# Sequence variants of a minibinder against the bacterial ribonuclease P protein

The target is the protein component of bacterial ribonuclease P, the enzyme that trims the 5′ end of precursor tRNA. Its binding site spans helices, strands and loops, and combines hydrophobic side chains with several arginines and lysines.

Target sequence: MVKRQQFLDCYEQGRRYHSKGFILFVLERPVPPDHWRVGLAVSRKVGHAAHRNRVKRLLREFFRLHRASLPGGVDIVAVPKKHLDVPGLTLDTLTRDLEPAIAKIQADQERRSRQEGP

Starting sequence of the 94-residue helical minibinder: SEIEREIARLLDDTYRYAKENGAEDPGKYRRQIKKILDFMDANIQKLTWEELEDLYLEAFNIINELGEKYLSKAQSDELFRGLARIIRLMAENQ

The two are predicted to dock like this:
């Protein structure tokens, strides 16, 4: 996800999903490709550049490892919450934090697809 | 830019004040954030895309956290409507 309009569409129109440390803006695309896209919006207020880069690196790794668990046809923007414990953040703690939100996103998309099917 | 730094400072000051004083006067935090959002709106043409996105997300995070702890749903909704107006203006200026 690289275009500004894709981020804006998520902020304006996307559904919001919360985890302990993150907010996910999730937008179902009107024209489906079968893949998902992810954007990372890590504000300067997360901390110094090293902290921001660590958060970005861990998020990229999480989404790479969980690509099969993500619903197709959605754009996701991941935003860290202000109270995120960056020094204590690891792939394991991030995964435990985000997995329930990802599962809810997938369940919601399946429910919506069945309702629109007939 | 100096406008971006001013807005960021005002947001940070409001957040710290709310953390120190809790639920003592939630209306004060609501009014302060509303003024900051109005200031962003009034100066949107003087901010870069990157500055606007950073400020939007900071404001969103602050409103979300304070709303969860201290604000009524109606107060939170008012502030989120202000954020929605800013996003629409950002989209129009692309």

All structures and binding outcomes described here are computed predictions, and none comes from an experiment. Each variant is compared with the parent sequence, meaning the best design up to that point, and mutations always refer to the binder.

## 1. A8→L

A8, in binder helix 1, only grazes target K45. The A8→L form is predicted to perform on a par with the parent sequence and is not kept. Leucine makes the same marginal contact, which suggests that extra hydrophobic surface has little to engage here.

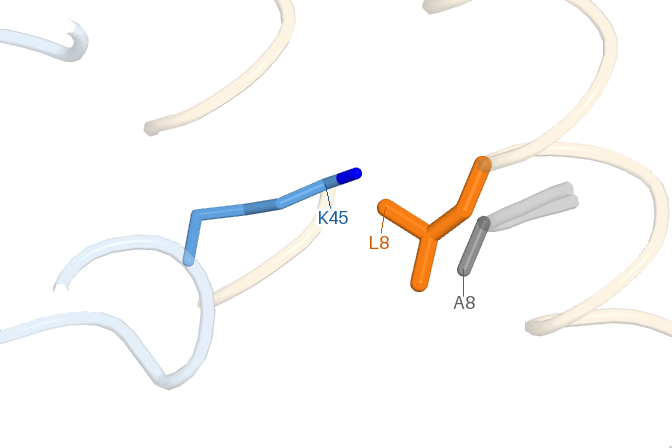
A8→L beside target K45, with the old side chain in gray, the new one in orange and the target residue in blue. The close-ups each come from a single predicted structure, whose polar contacts are dashed; the text goes by what most predictions agree on, which may be fewer bonds.

## 2. E53→H

E53, in binder helix 3, lies against target Y11 and hydrogen-bonds to it. In the model, the E53→H mutant looks like a large improvement, and it becomes the parent sequence. Histidine retains both interactions and also reaches target F7, while binder D54 gains contact with target S43. A polar ring probably suits this aromatic patch better than a carboxylate, which is costly to remove from water.

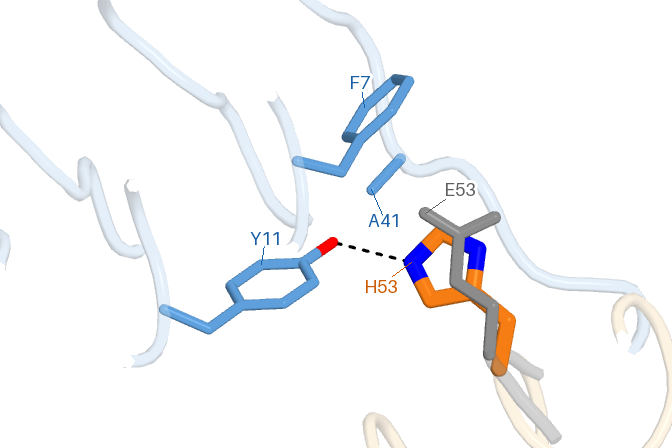
E53→H with target F7, Y11 and A41.

## 3. F60→W

F60, in binder helix 3, rests on the target strand residues R16, I23 and F25. F60→W is computed to be an affinity-neutral change, so phenylalanine stays. Tryptophan meets the same residues, suggesting that the larger ring fits but adds nothing useful.

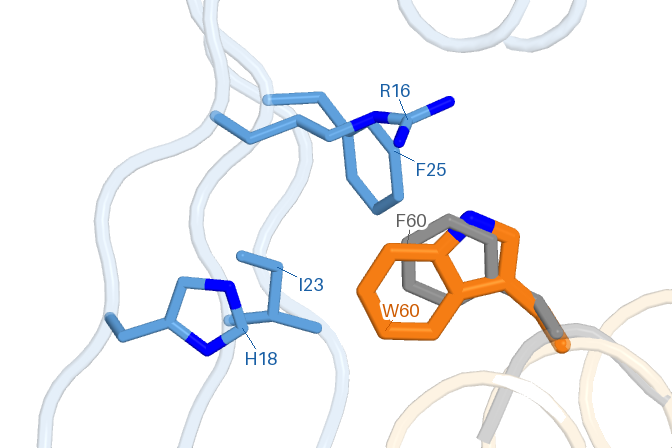
F60→W with target R16, H18, I23 and F25.

## 4. N61→W

N61, in binder helix 3, hydrogen-bonds to the backbone of target P80. The N61→W form is predicted to bind less well than the parent sequence and is set aside. Tryptophan lies along target K81, K82 and H83 without that bond, and binder Y15 loses its contact with target K82. Broader contact with this loop apparently cannot replace a well-placed amide.

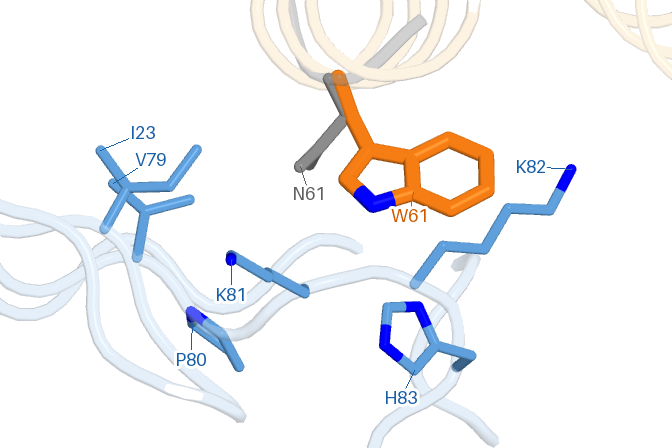
N61→W with target I23 and V79 through H83.

## 5. E58→R/I87→H

E58, in binder helix 3, makes marginal contact with target K45, and I87, in helix 4, sits against target L8 and Y11. In the prediction, the double mutant looks like a large step backward and is dropped. The binder can no longer be placed reliably, so its contacts cannot be interpreted. Arginine near a lysine and a polar ring on a hydrophobic patch are both plausible liabilities, but their effects are not separated.

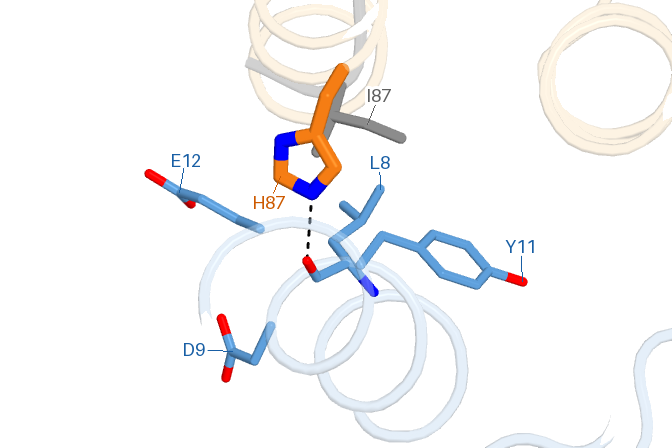
I87→H with target L8, D9, Y11 and E12.

## 6. N61→Y

Tyrosine now replaces binder N61, the hydrogen-bond partner of the target P80 backbone. The change is predicted to reduce affinity, and asparagine stays. Tyrosine leans on target K81 and K82 but, like tryptophan, gives up the backbone bond. Together the two variants suggest that this position needs a compact polar side chain.

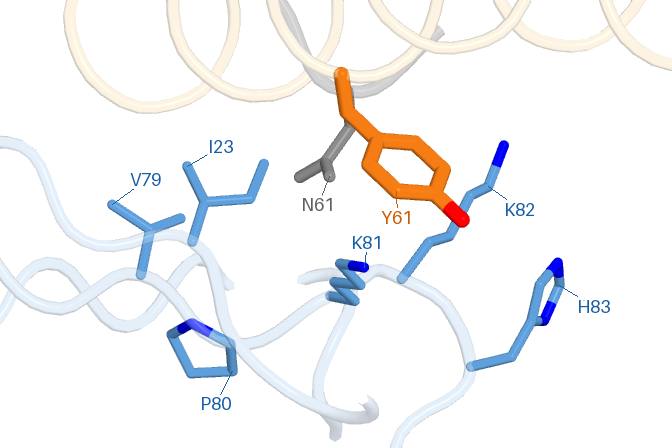
N61→Y with target I23 and V79 through H83.

## 7. Y15→S/N64→H

Y15, in binder helix 1, contacts target K82 and hydrogen-bonds to target H83, while N64, in helix 3, skims target H18 and I23. This form performs worse than the parent sequence in the model and is not kept. Serine hydrogen-bonds to target K82, and histidine both touches and hydrogen-bonds to target H18. Loss of the tyrosine ring may outweigh these gains, although either mutation could be responsible.

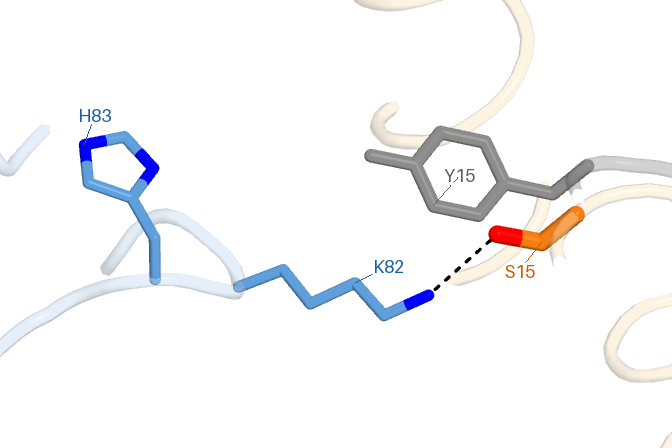
Y15→S with target K82 and H83.

## 8. E51→R/H53→I

In binder helix 3, E51 lies just within reach of target R44, and H53 engages target F7 and Y11. The modelled mutant looks like a step backward and is discarded. The new arginine sits near the like charge of target R44, isoleucine scarcely reaches target Y11, and the binder shifts, losing salt bridges to target R4 and R44. Both repulsion and loss of the histidine contacts may contribute.

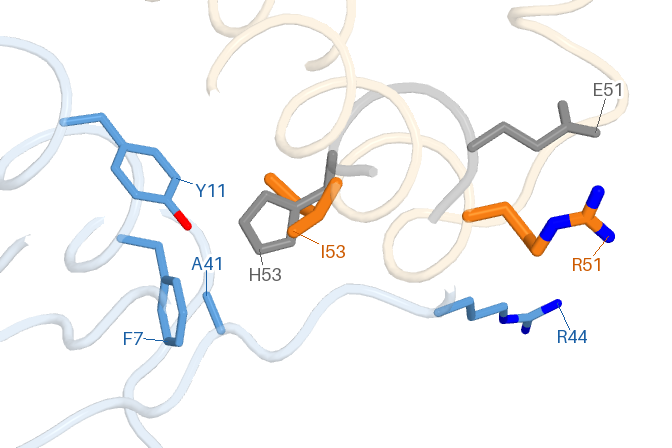
E51→R/H53→I with target F7, Y11, A41 and R44.

## 9. Q94→D

Q94, the binder's last residue, hydrogen-bonds to target Q5. Q94→D is expected to leave affinity about the same and is not carried forward. Aspartate forms a salt bridge with target R4 instead, probably an even trade of polar contacts at the chain end.

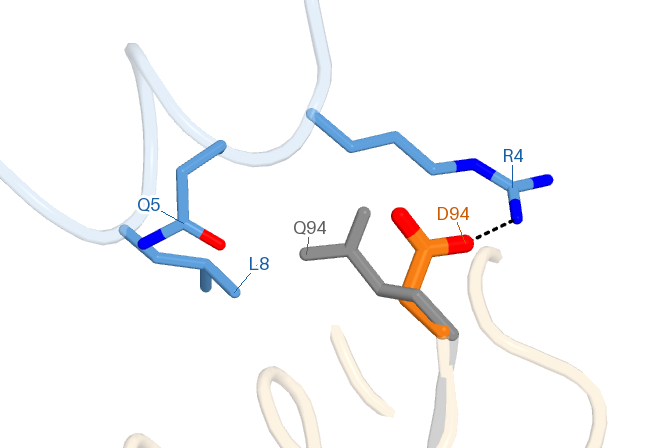
Q94→D with target R4, Q5 and L8.

## 10. F60→L/I87→L

Binder F60 covers target R16, I23 and F25, and binder I87 meets target L8 and Y11. The F60→L/I87→L form is predicted to outperform the parent sequence and replaces it. L60 keeps target I23 and F25 but leaves R16, while L87 adds target E12. Binder W49, D54 and N64 also gain contact with target L8, R44 and I23, respectively. The leucines may let the helices seat more closely, but neither can be credited alone.

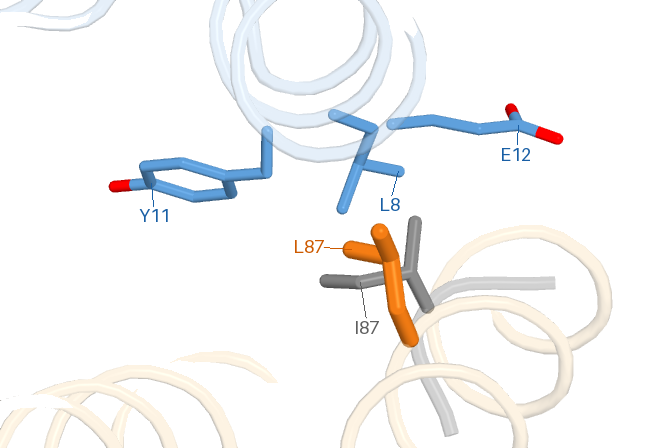
I87→L with target L8, Y11 and E12.

## 11. W49→Q

W49, in binder helix 3, lies across target R4 and L8. Computationally, the W49→Q mutant looks like a setback, and tryptophan is retained. Glutamine only brushes target R4, and binder M90 also loses contact with target L8. The broad indole ring likely covers this part of the target helix in a way that a smaller polar side chain cannot.

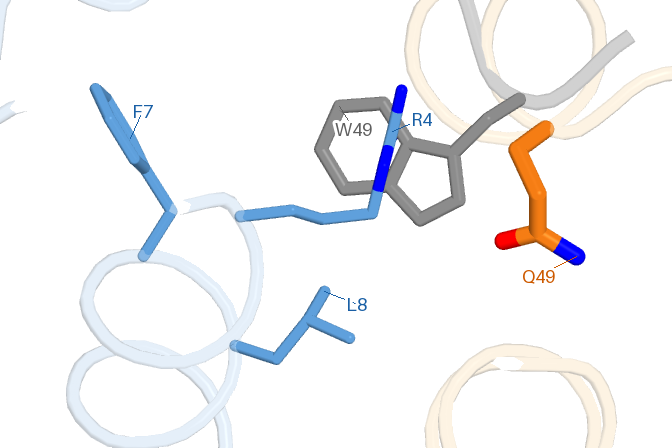
W49→Q with target R4, F7 and L8.

## 12. A91→D

A91, in binder helix 4, makes slight contact with target L8. A91→D is modelled as affinity-neutral and is not adopted. Aspartate hydrogen-bonds to target Q5 and rests against L8, but it also approaches the negative charge of target E12. These effects may cancel.

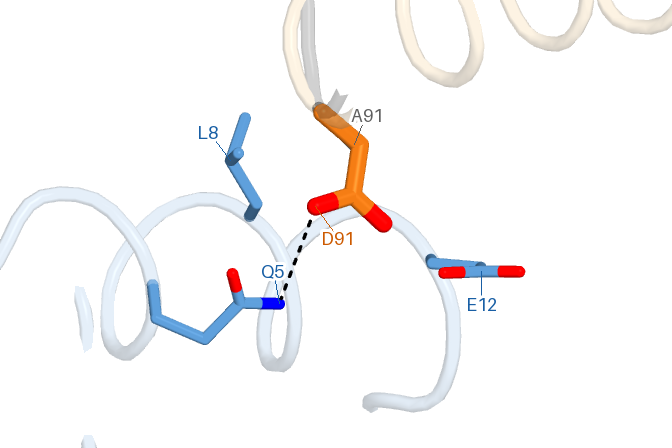
A91→D with target Q5, L8 and E12.

## 13. I44→L

I44, in binder helix 2, has no persistent contact with the target. The I44→L form is predicted to perform far better than the parent sequence and takes its place. Leucine also stays off the target, so direct contacts do not explain the gain.

Elsewhere, binder W49 reaches target F7, binder L60 reaches target V79, and binder D54 hydrogen-bonds to the target R44 backbone. Binder E4, Y15 and L57 lose their respective contacts with target R44, K82 and Y11. Leucine favors helices more than β-branched isoleucine does, and it may alter internal packing and thus how helix 3 meets the target.

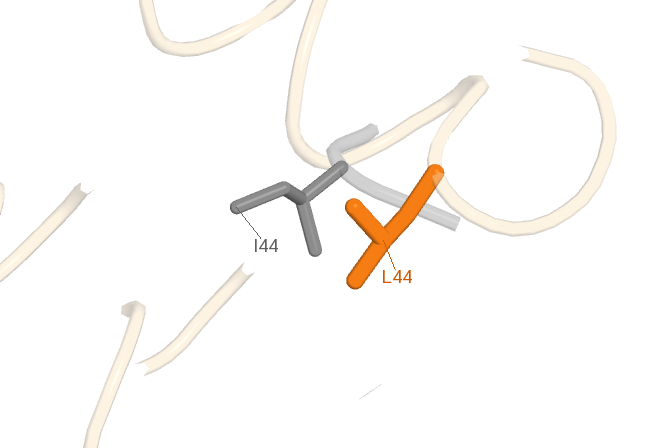
I44→L, with no target residue near enough to be drawn.

## 14. A84→W

A84, in binder helix 4, sits against target Y11 and E12. In the model, the A84→W mutant looks like a major step backward and is dropped. Tryptophan touches only E12, and binder D54 and L60 lose their contacts with target R44 and V79, respectively. The ring probably cannot fit where the methyl group does and disturbs the wider interface.

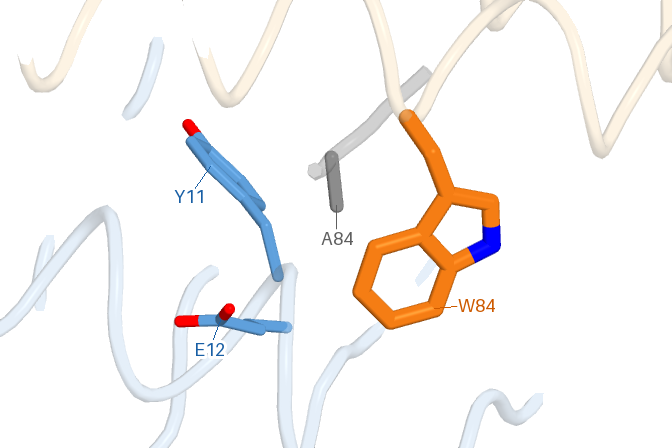
A84→W with target Y11 and E12.

## 15. D54→E

D54, in binder helix 3, contacts target S43 and R44 and hydrogen-bonds to the backbone of the latter. D54→E is predicted to be neutral for affinity, so aspartate stays. Glutamate preserves these interactions and adds a hydrogen bond to target S43, a gain that its greater flexibility may offset.

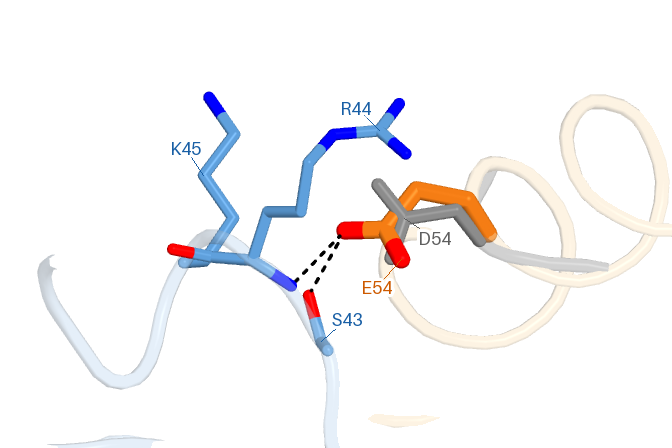
D54→E with target S43, R44 and K45.

## 16. L60→Y

Binder L60 now nestles against target F25 and V79. The L60→Y form is computed to perform far worse than the parent sequence and is discarded. Tyrosine contacts target R16, I23 and F25 and hydrogen-bonds to R16, but the binder shifts, and binder N61 loses a hydrogen bond to the target K82 backbone. Size alone is an incomplete explanation, since tryptophan matches phenylalanine in an earlier parent sequence. The hydroxyl may be at fault, or the present arrangement may leave less room for any ring.

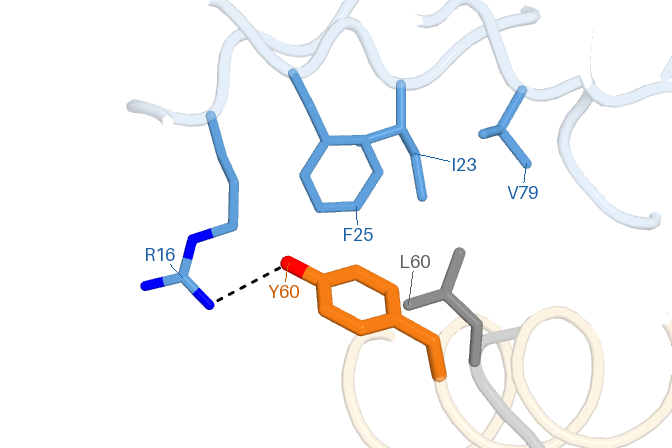
L60→Y with target R16, I23, F25 and V79.

## 17. D13→L/K46→R

Neither D13, in binder helix 1, nor K46, in helix 2, contacts the target consistently. The double mutant looks like a wash in the prediction and is not kept. The new side chains also stay clear of the target, which likely accounts for the lack of effect.

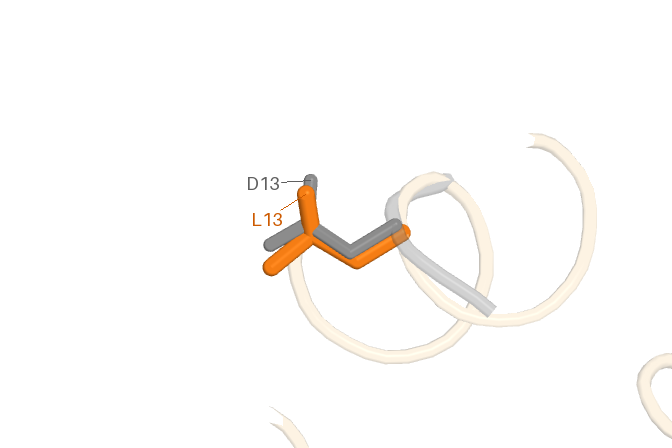
D13→L, with no target residue near enough to be drawn.

## 18. N64→E/R88→A

Binder N64 touches target I23, and R88, in binder helix 4, forms a salt bridge with target E12. The variant is expected to be affinity-neutral, and the parent sequence stands. Glutamate adds a hydrogen bond to target H18 and a salt bridge with target K81, while alanine still touches E12 but cannot pair with its charge. Gain and loss may balance, or both may be small.

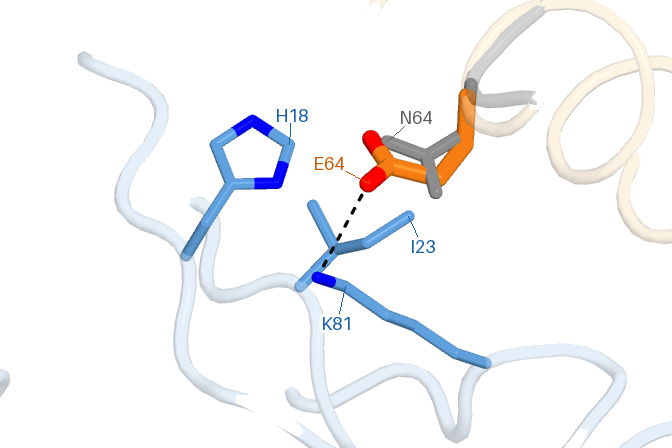
N64→E with target H18, I23 and K81.

## 19. F80→Y/L87→S

In binder helix 4, F80 lies against target R16 and F25, and L87 against target L8 and Y11. This form is predicted to bind less well than the parent sequence and is not adopted. Tyrosine loses target F25, and serine loses target L8 while hydrogen-bonding to the target E12 backbone. Reduced hydrophobic contact is the likely cause, though each mutation's share is unknown.

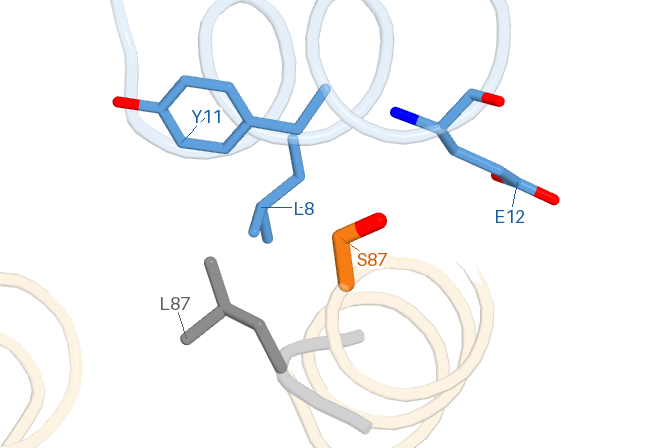
L87→S with target L8, Y11 and E12.

## Final design and target preferences

The best design is variant 13, which carries I44→L/E53→H/F60→L/I87→L. It is predicted to bind far better than the starting sequence, and its interface is modelled with confidence.

Final sequence: SEIEREIARLLDDTYRYAKENGAEDPGKYRRQIKKILDFMDANLQKLTWEELHDLYLEALNIINELGEKYLSKAQSDELFRGLARILRLMAENQ

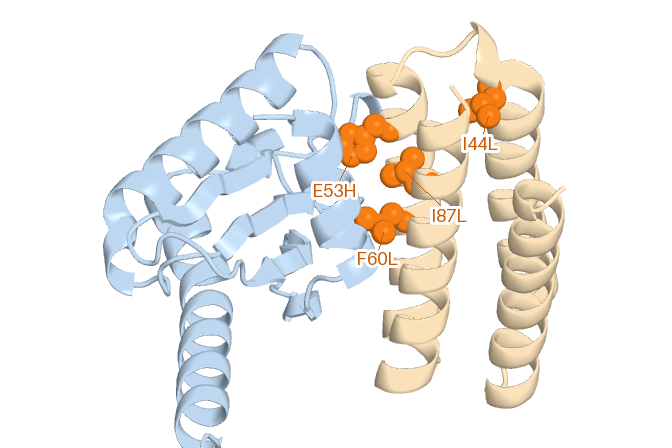
The final complex, with the target in pale blue, the binder in pale orange and the side chains that differ from the start as orange spheres.

The predictions favor a binder whose helices 3 and 4 cover two hydrophobic patches. Against target F7, L8 and Y11, they favor a large aromatic at binder position 49, a hydrogen-bonding histidine at 53, a small residue at 84 and an aliphatic side chain at 87. Against target F25 and V79, the best design places leucines at 57 and 60 and phenylalanine at 80. Position 57 is never varied, however, and 80 and 87 change only in double mutants. Away from the interface, leucine is strongly preferred to isoleucine at binder position 44.

Around these patches, the predictions favor polar side chains that bond to the target backbone: asparagine at binder position 61, and aspartate or glutamate at 54. New peripheral salt bridges bring no clear benefit. The changes to avoid are bulky rings at 61 or 84, tyrosine at 60 and glutamine at 49. On the weaker evidence of double mutants, the predictions also disfavor polar residues at 87 and positive charges facing target R44 and K45.